# Side-chain swaps in a minibinder against RnfH

The target is protein RnfH from Burkholderiales; the sequence shown may represent a single domain. Its binding site spans strands, neighbouring loops and a helical region rich in arginine and lysine.

Target sequence: MAQADMVRISVCYARPDSVFLKEFDVLQGTTIAAAIVSSGVQQVCPEIDPSTMRVGIYGKLKTPDTVVRTGDRVEIYRALTADPKLARRRRVQKTRESGTREGQKWLRGGA

Starting design, a helical minibinder of 64 residues: MTEREIYERFKKIAEEHGISREDFELINNLASEEYVYNGLDEKEYIEYFIKLLKEFKEEEEEEQ

The predicted pose of the binder on its target:
């Protein structure tokens, strides 16, 4: 009866110039902290410090011992030192250096 | 609205504006950080997301 007690979640962490997003299954009763470990995000983004990071679900701050449910989007928030304007500035400069621009991402629709 | 419903609304708005999935997730997390750190109410949260979306779009337009 308790067989296949998996819940499907996602873990999201945004850097100034990129984002980690992974959707995967965890056992029922898994905490946010354990889900983050299972996601492998710390291997890709080693600046994440589990002892100081803030976490949430859909924009609401949660404790790391909060149990996740199917459909939860677990979010890892950066330290307050992140500057989103700096991240946008670097992307604009990179785009200009890579050549001619035709249309915006809005016009491409990601097809 | 629930927080999940707000997320889905933001995703739809970004898709309608041609924002890539990667840029949407960045914008959404930036807005969520502001919401969390500054104690915004729901209306202020939505307004801030729209502000960020417009700023990202305006920077792309400046490349013309």

All structures and binding outcomes here are computed rather than measured. Each variant is compared with its parent, the best design up to that point.

## Tyr7→Phe

Q: What happens when Tyr7→Phe removes a hydroxyl from the binder's first helix?

A: Predicted affinity is about the same, and the parent stays. The binder repositions, but phenylalanine lies against target Tyr58 and Arg73 as tyrosine does, suggesting that the ring is enough for these contacts.

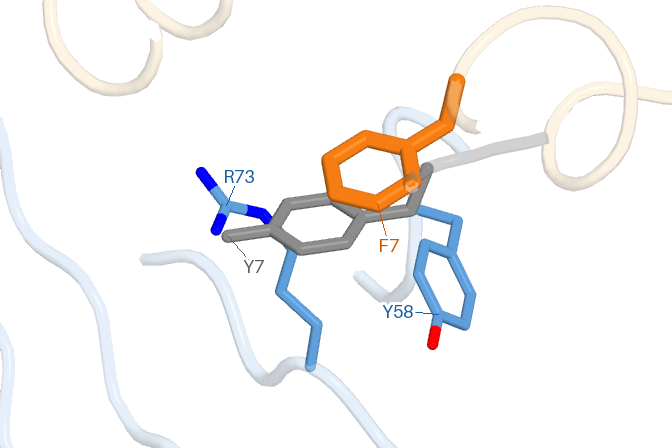
Tyr7→Phe beside target Tyr58 and Arg73, with the old side chain gray, the new one orange and target residues blue. In every panel, a dashed line is a polar contact in that particular model; the description keeps to bonds found in a majority of the models.

## Tyr35→Arg and Glu59→Met

Q: How does the binder fare with Tyr35→Arg in helix 2 and Glu59→Met in helix 3?

A: It is a better predicted binder and becomes the parent. Tyr35 rests on target Gly59, whereas Arg35 only grazes Tyr58 and Gly59. Position 59 moves from target Val92 to Lys85 and Arg89, whose long carbon stems may suit methionine. As the binder resettles, its Tyr7 gains a hydrogen bond to target Arg73, its Arg21 meets Trp106, and its Glu22 forms a salt bridge with Arg91. Neither swap can be credited alone.

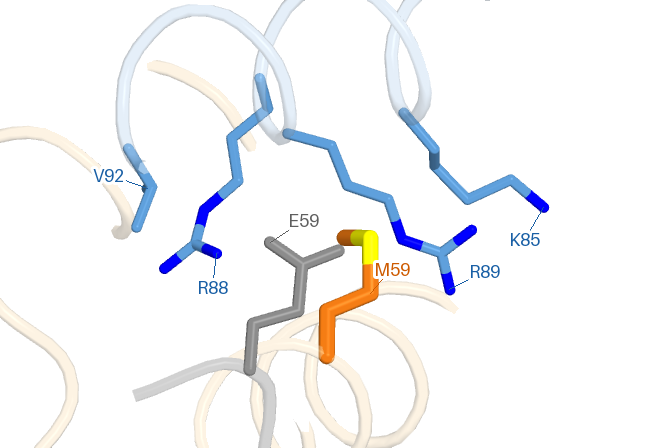
Glu59→Met with target Lys85, Arg88, Arg89 and Val92.

## Asn38→His

Q: What does Asn38→His do in helix 2?

A: Predicted affinity hardly changes, so Asn38 stays. Asparagine only brushes target Leu80, and histidine finds no lasting partner, so this position seems to contribute little.

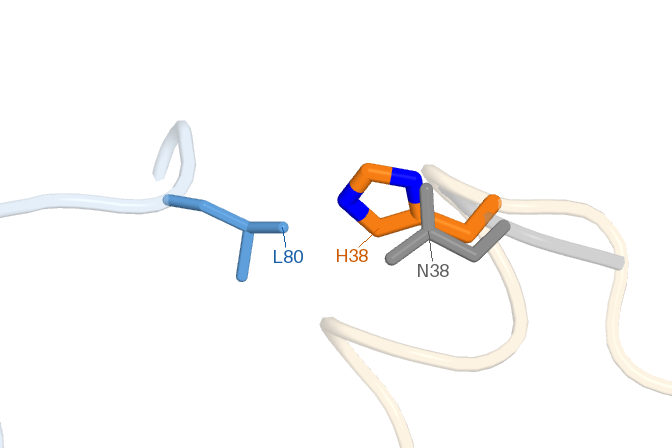
Asn38→His near target Leu80.

## Arg35→Asp and Phe56→Ala

Q: What follows from pairing Arg35→Asp in helix 2 with Phe56→Ala in helix 3?

A: Predicted affinity decreases sharply, and the parent stays. In the parent, Arg35 skims target Tyr58 and Gly59, while Phe56 leans on target Arg88. The variant cannot be placed reliably, so its contacts are unknown. The charge reversal, the lost ring or both could be responsible.

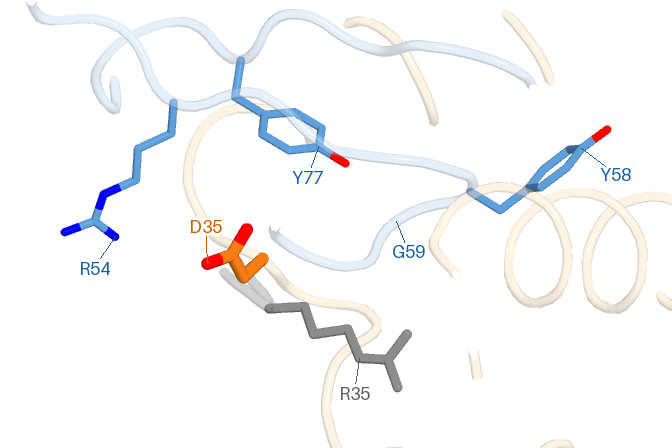
Arg35→Asp, overlaid on the parent's pose, with target Arg54, Tyr58, Gly59 and Tyr77.

## Arg4→Asn, Tyr7→Asp and Glu55→Trp

Q: How do Arg4→Asn and Tyr7→Asp in helix 1 combine with Glu55→Trp in helix 3?

A: The variant is a much poorer predicted binder and is dropped. The parent's Arg4 and Tyr7 both contact target Tyr58, its Tyr7 hydrogen-bonds to Arg73, and its Glu55 pairs with Lys85. No dependable arrangement emerges for the variant. Shorter side chains plausibly give up the helix 1 packing, and tryptophan cannot form a salt bridge.

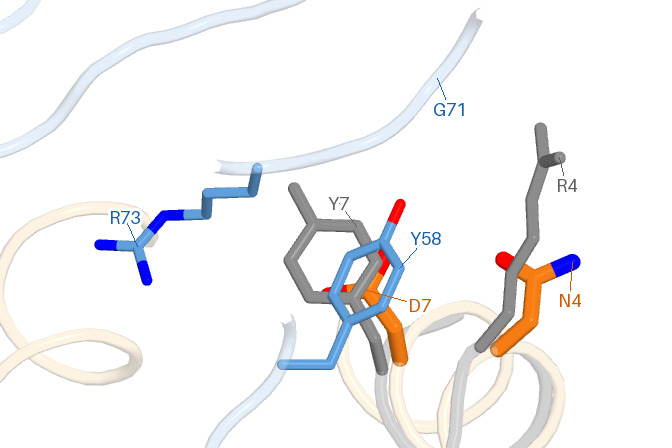
Tyr7→Asp and Arg4→Asn with target Tyr58, Gly71 and Arg73.

## Glu15→Gly

Q: What is the effect of removing a helix 1 side chain through Glu15→Gly?

A: Predicted affinity holds about level, and the parent is retained. Glu15 touches target Trp106, while glycine has no persistent contact. Binder Glu3 also leaves target Tyr58 and binder Arg21 leaves Trp106, but a new hydrogen bond from binder Asn29 to target Arg73 may compensate.

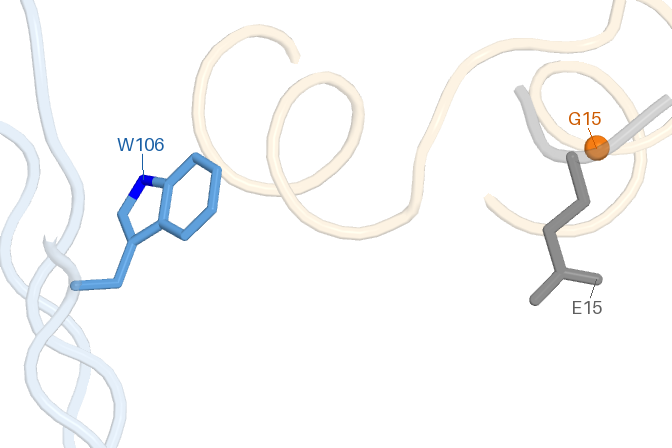
Glu15→Gly near target Trp106.

## Glu3→Asp and Tyr37→Glu

Q: Where do Glu3→Asp in helix 1 and Tyr37→Glu in helix 2 leave the design?

A: It is a comparable predicted binder, and neither swap is kept. Asp3 preserves the contacts with target Tyr58 and Lys60. Position 37 exchanges packing against target Arg54 and Leu80 for a salt bridge to Arg54, possibly an even trade. Elsewhere, binder Glu55 loses its bridge to target Lys85, and binder Glu22 approaches the similarly charged target Glu102.

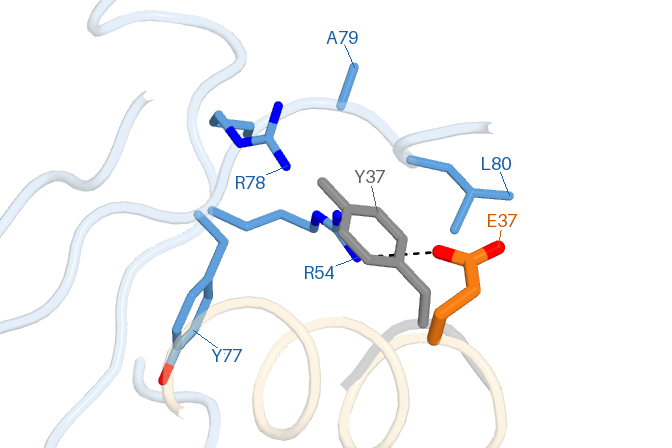
Tyr37→Glu with target Arg54 and Tyr77 through Leu80.

## Glu22→Ile, Leu30→Glu and Glu63→Met

Q: What results from Glu22→Ile and Leu30→Glu in helix 2, together with Glu63→Met in helix 3?

A: Predicted affinity increases greatly, making this variant the parent. Position 22 gives up target Val19 and a salt bridge to Arg91 to lie against Gln104 and Trp106. Glu30 keeps leucine's contact with target Pro84 and adds a bridge to Arg88. Position 63 loses its own Arg88 bridge and a backbone hydrogen bond to target Arg96, but keeps Val92 and adds Arg89 and Gln93.

Binder Leu26 also moves from target Pro16 to Asp17, Val19 and Arg91, while binder Asp23 releases Arg88. The set may work by adding nonpolar packing while still supplying Arg88 with an acid, though no swap is tested alone.

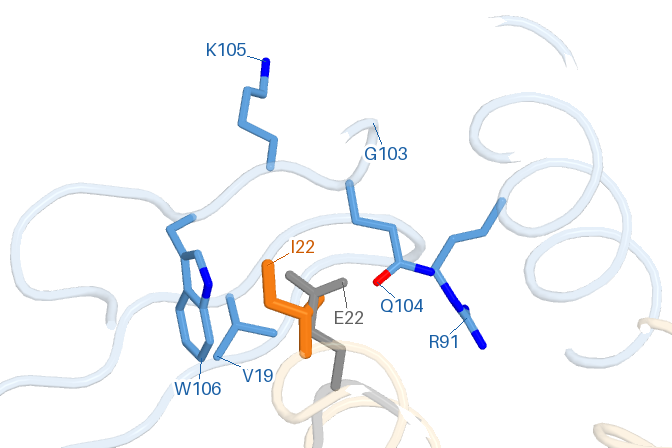
Glu22→Ile with target Val19, Arg91, Gln104 and Trp106.

## Glu3→His, Leu26→Pro and Met59→Ile

Q: What happens with a swap in each helix: Glu3→His, Leu26→Pro and Met59→Ile?

A: The result is a far poorer predicted binder, and the parent stands. His3 retains target Lys60 and adds packing and a hydrogen bond at Tyr58, while Ile59 retains target Arg88 and Arg89 and adds Val92. Pro26 keeps target Val19 and Arg91 but loses Asp17. Proline lacks the backbone NH that a helix needs and may distort helix 2. That would fit binder Arg21 leaving target Trp106 and binder Arg35 losing a hydrogen bond to Gly59, but the cause is not isolated.

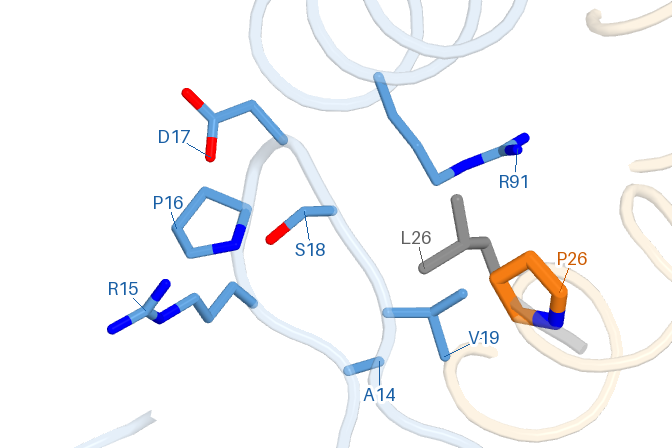
Leu26→Pro with target Ala14 through Val19 and Arg91.

## Glu60→Lys

Q: How does the charge reversal Glu60→Lys in helix 3 play out?

A: Predicted affinity decreases steeply, so Glu60 stays. Glutamate sits against target Val92, which lysine scarcely reaches. That small contact change hardly explains the result; repulsion from nearby target Arg96 and Arg101 is a plausible contributor.

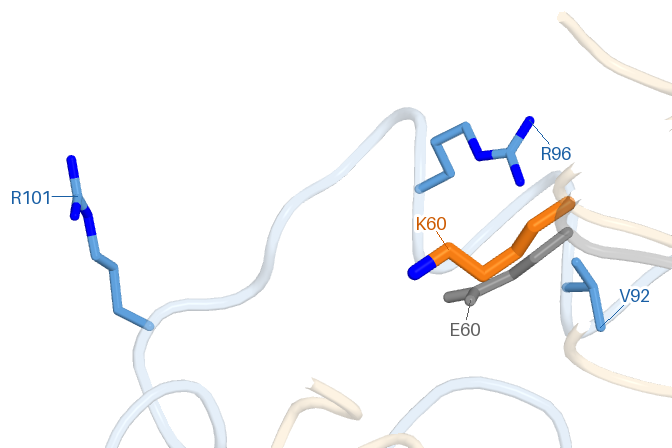
Glu60→Lys with target Val92, Arg96 and Arg101.

## Asp23→Glu, Leu26→Phe and Val36→Ile

Q: What comes of enlarging helix 2 side chains through Asp23→Glu, Leu26→Phe and Val36→Ile?

A: This is a much poorer predicted binder and is set aside. Glu23 loses aspartate's salt bridge to target Arg91 and hydrogen bond to Gln104. Phe26 leaves Arg91 and lies along target Pro16 through Val19. Ile36 keeps target Leu61 and Tyr77 but loses a backbone hydrogen bond to Arg54. Preserving charge or hydrophobicity apparently does not guarantee a fit.

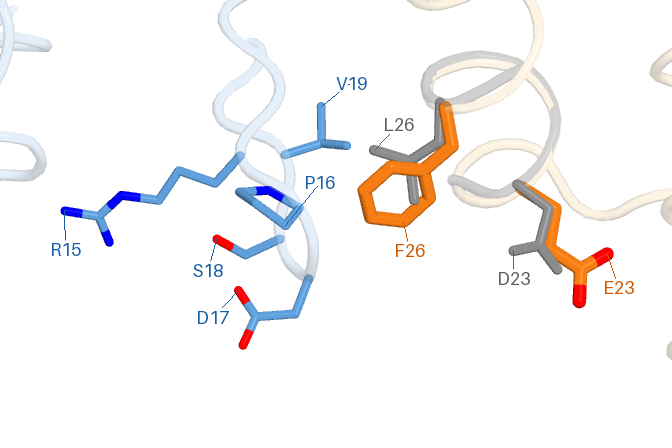
Leu26→Phe and Asp23→Glu near target Arg15 through Val19, with the parent overlaid on the new pose.

## Tyr37→Met

Q: What does Tyr37→Met, exchanging a helix 2 ring for a flexible chain, do?

A: Predicted affinity decreases greatly, and Tyr37 is retained. Tyrosine fits against target Arg54, Arg78 and Ala79, whereas methionine only grazes Arg54. Binder Ser32 also loses target Tyr77. Since glutamate is tolerated in an earlier parent, alongside another swap, this basic patch may accept either a broad ring or an acid. Methionine offers neither.

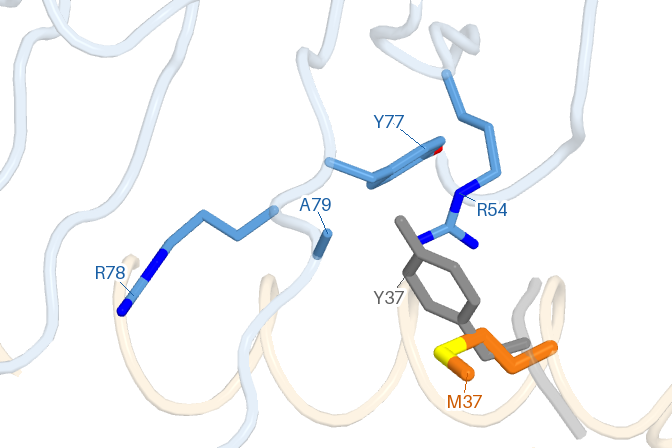
Tyr37→Met with target Arg54, Tyr77, Arg78 and Ala79.

## Asn29→Met

Q: How does the design respond to Asn29→Met in the middle of helix 2?

A: Predicted affinity increases, and the variant becomes the parent. Asparagine contacts target Ala14, while methionine also reaches Cys12, Glu75 and Tyr77. Its longer, flexible, nonpolar chain probably covers the strand surface more fully. Binder Lys11 also gains contact with target Trp106, and binder Tyr37 with Tyr77.

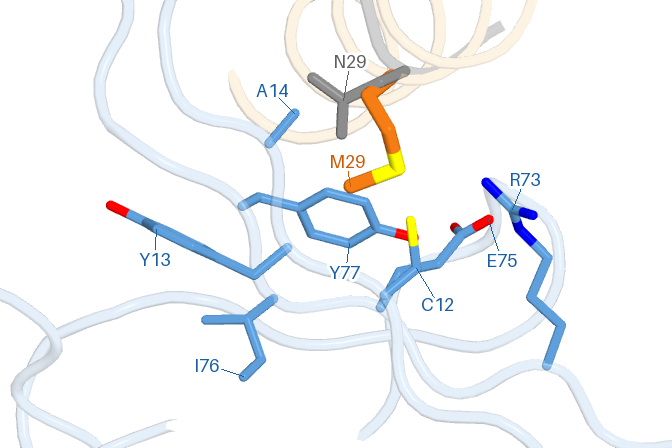
Asn29→Met with target Cys12, Ala14, Glu75 and Tyr77.

## Glu15→Arg and Arg35→Lys

Q: What is the outcome of Glu15→Arg in helix 1 with Arg35→Lys in helix 2?

A: Predicted affinity is essentially unchanged, and the parent stays. Position 15 still touches target Trp106, and Lys35 reproduces arginine's hydrogen bond to the target Gly59 backbone, so both seem adequate substitutes. Binder Asp23 loses its bridge to target Arg91, while binder Glu25 and Leu52 pick up Leu21 and Arg88, respectively.

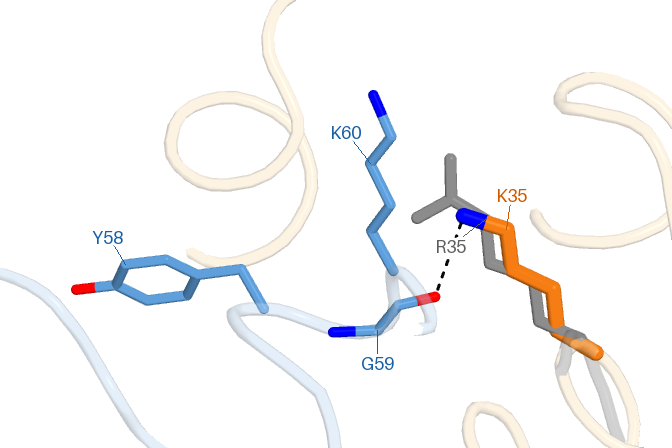
Arg35→Lys with target Tyr58, Gly59 and Lys60.

## Ala14→Trp, Met29→Phe and Glu55→Tyr

Q: What if each binder helix receives a ring, through Ala14→Trp, Met29→Phe and Glu55→Tyr?

A: The variant is a far poorer predicted binder and is discarded. Trp14 loses alanine's faint contact with target Trp106. Phe29 keeps target Cys12 and Ala14 but trades Glu75 and Tyr77 for Tyr13 and Ile76. Tyr55 meets Trp106 in place of a salt bridge to target Arg88. The binder reorients and gains some contacts, but its Arg4 and Tyr7 lose hydrogen bonds to target Tyr58 and Arg73. The combined bulk may force a less favorable fit.

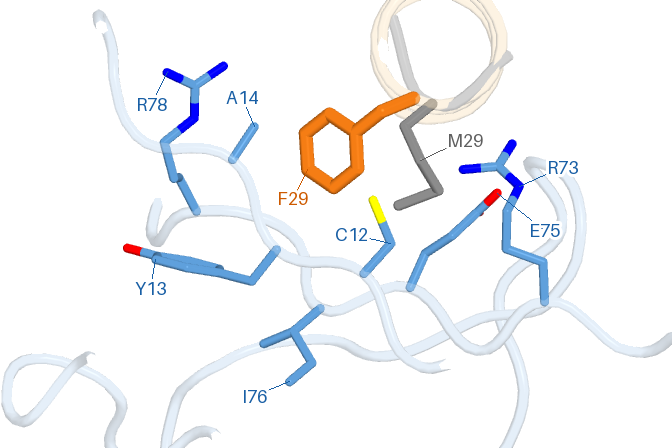
Met29→Phe near target Cys12, Tyr13, Ala14, Glu75 and Ile76, with the parent overlaid on the new pose.

## Ala14→Phe, Arg21→Tyr and Leu26→Asp

Q: How does Ala14→Phe in helix 1 fare alongside Arg21→Tyr and Leu26→Asp in helix 2?

A: Predicted affinity decreases sharply, and the parent remains. Phe14 engages target Trp106 more than alanine does, and Tyr21 keeps Trp106 while adding Leu107. Asp26 leaves target Asp17 and forms salt bridges with Arg88 and Arg91. Despite further gains elsewhere, binder Glu55 and Met59 lose Arg88, and binder Arg35 loses its bond to target Gly59. Asp26 may merely compete for an arginine that is already paired.

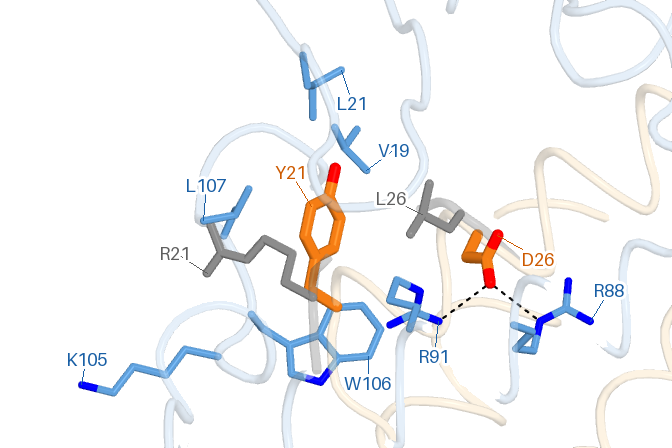
Leu26→Asp and Arg21→Tyr with target Arg88, Arg91, Trp106 and Leu107.

## Glu16→His

Q: What effect does Glu16→His have in helix 1?

A: The variant is a similar predicted binder, so the parent is kept. Neither side chain makes sustained contact with the target, which probably explains the indifference.

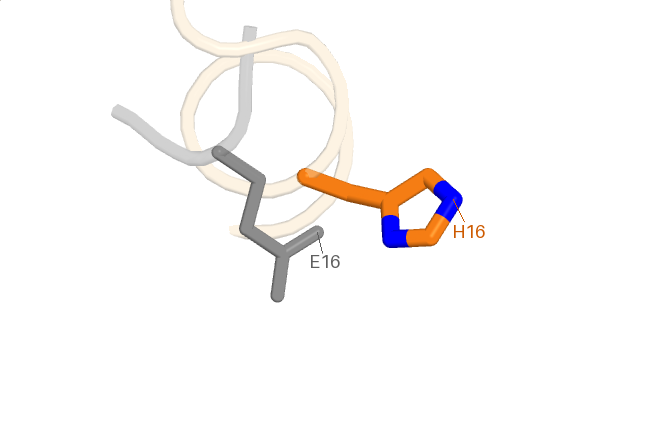
Glu16→His, with no target residue close enough to draw.

## The resulting design

The best design overall carries Glu22→Ile, Asn29→Met, Leu30→Glu, Tyr35→Arg, Glu59→Met and Glu63→Met. It is a far better predicted binder than the start, and its interface is modelled with confidence.

Final sequence: MTEREIYERFKKIAEEHGISRIDFELINMEASEERVYNGLDEKEYIEYFIKLLKEFKEMEEEMQ

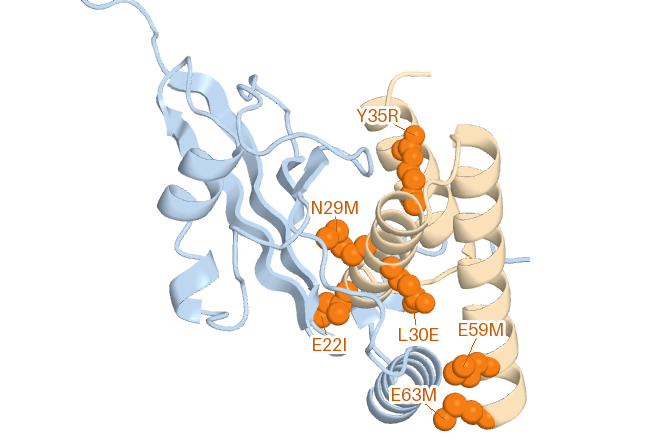
The final complex, with the target pale blue, the binder pale orange and side chains that differ from the start as orange spheres.

## What this target wants

The predictions favor an interface centred on binder helix 2. Single swaps support flexible methionine at 29, against the target's strands, and tyrosine over methionine at 37, beside target Arg54 and Tyr77 through Leu80. Grouped swaps suggest moderately sized nonpolar side chains at 22, 26 and 36, and arginine or lysine at 35 for the target Gly59 backbone. In helix 1, an aromatic ring at 7 appears to suit target Tyr58 and Arg73, with binder Arg4 alongside.

Against the target's basic helix, the predictions favor acids mixed with nonpolar packing. Binder Asp23 pairs with target Arg91, binder Glu30 and Glu55 pair with Arg88, and binder Phe56, Met59, Glu60 and Met63 gather around Val92. Binder positions 15, 16 and 38 tolerate the swaps tried.

The clearest things to avoid are lysine at 60 and methionine at 37. With less certainty, the predictions also disfavor proline, phenylalanine or aspartate at 26, aspartate at 7 or 35, alanine at 56, and several bulkier side chains introduced together.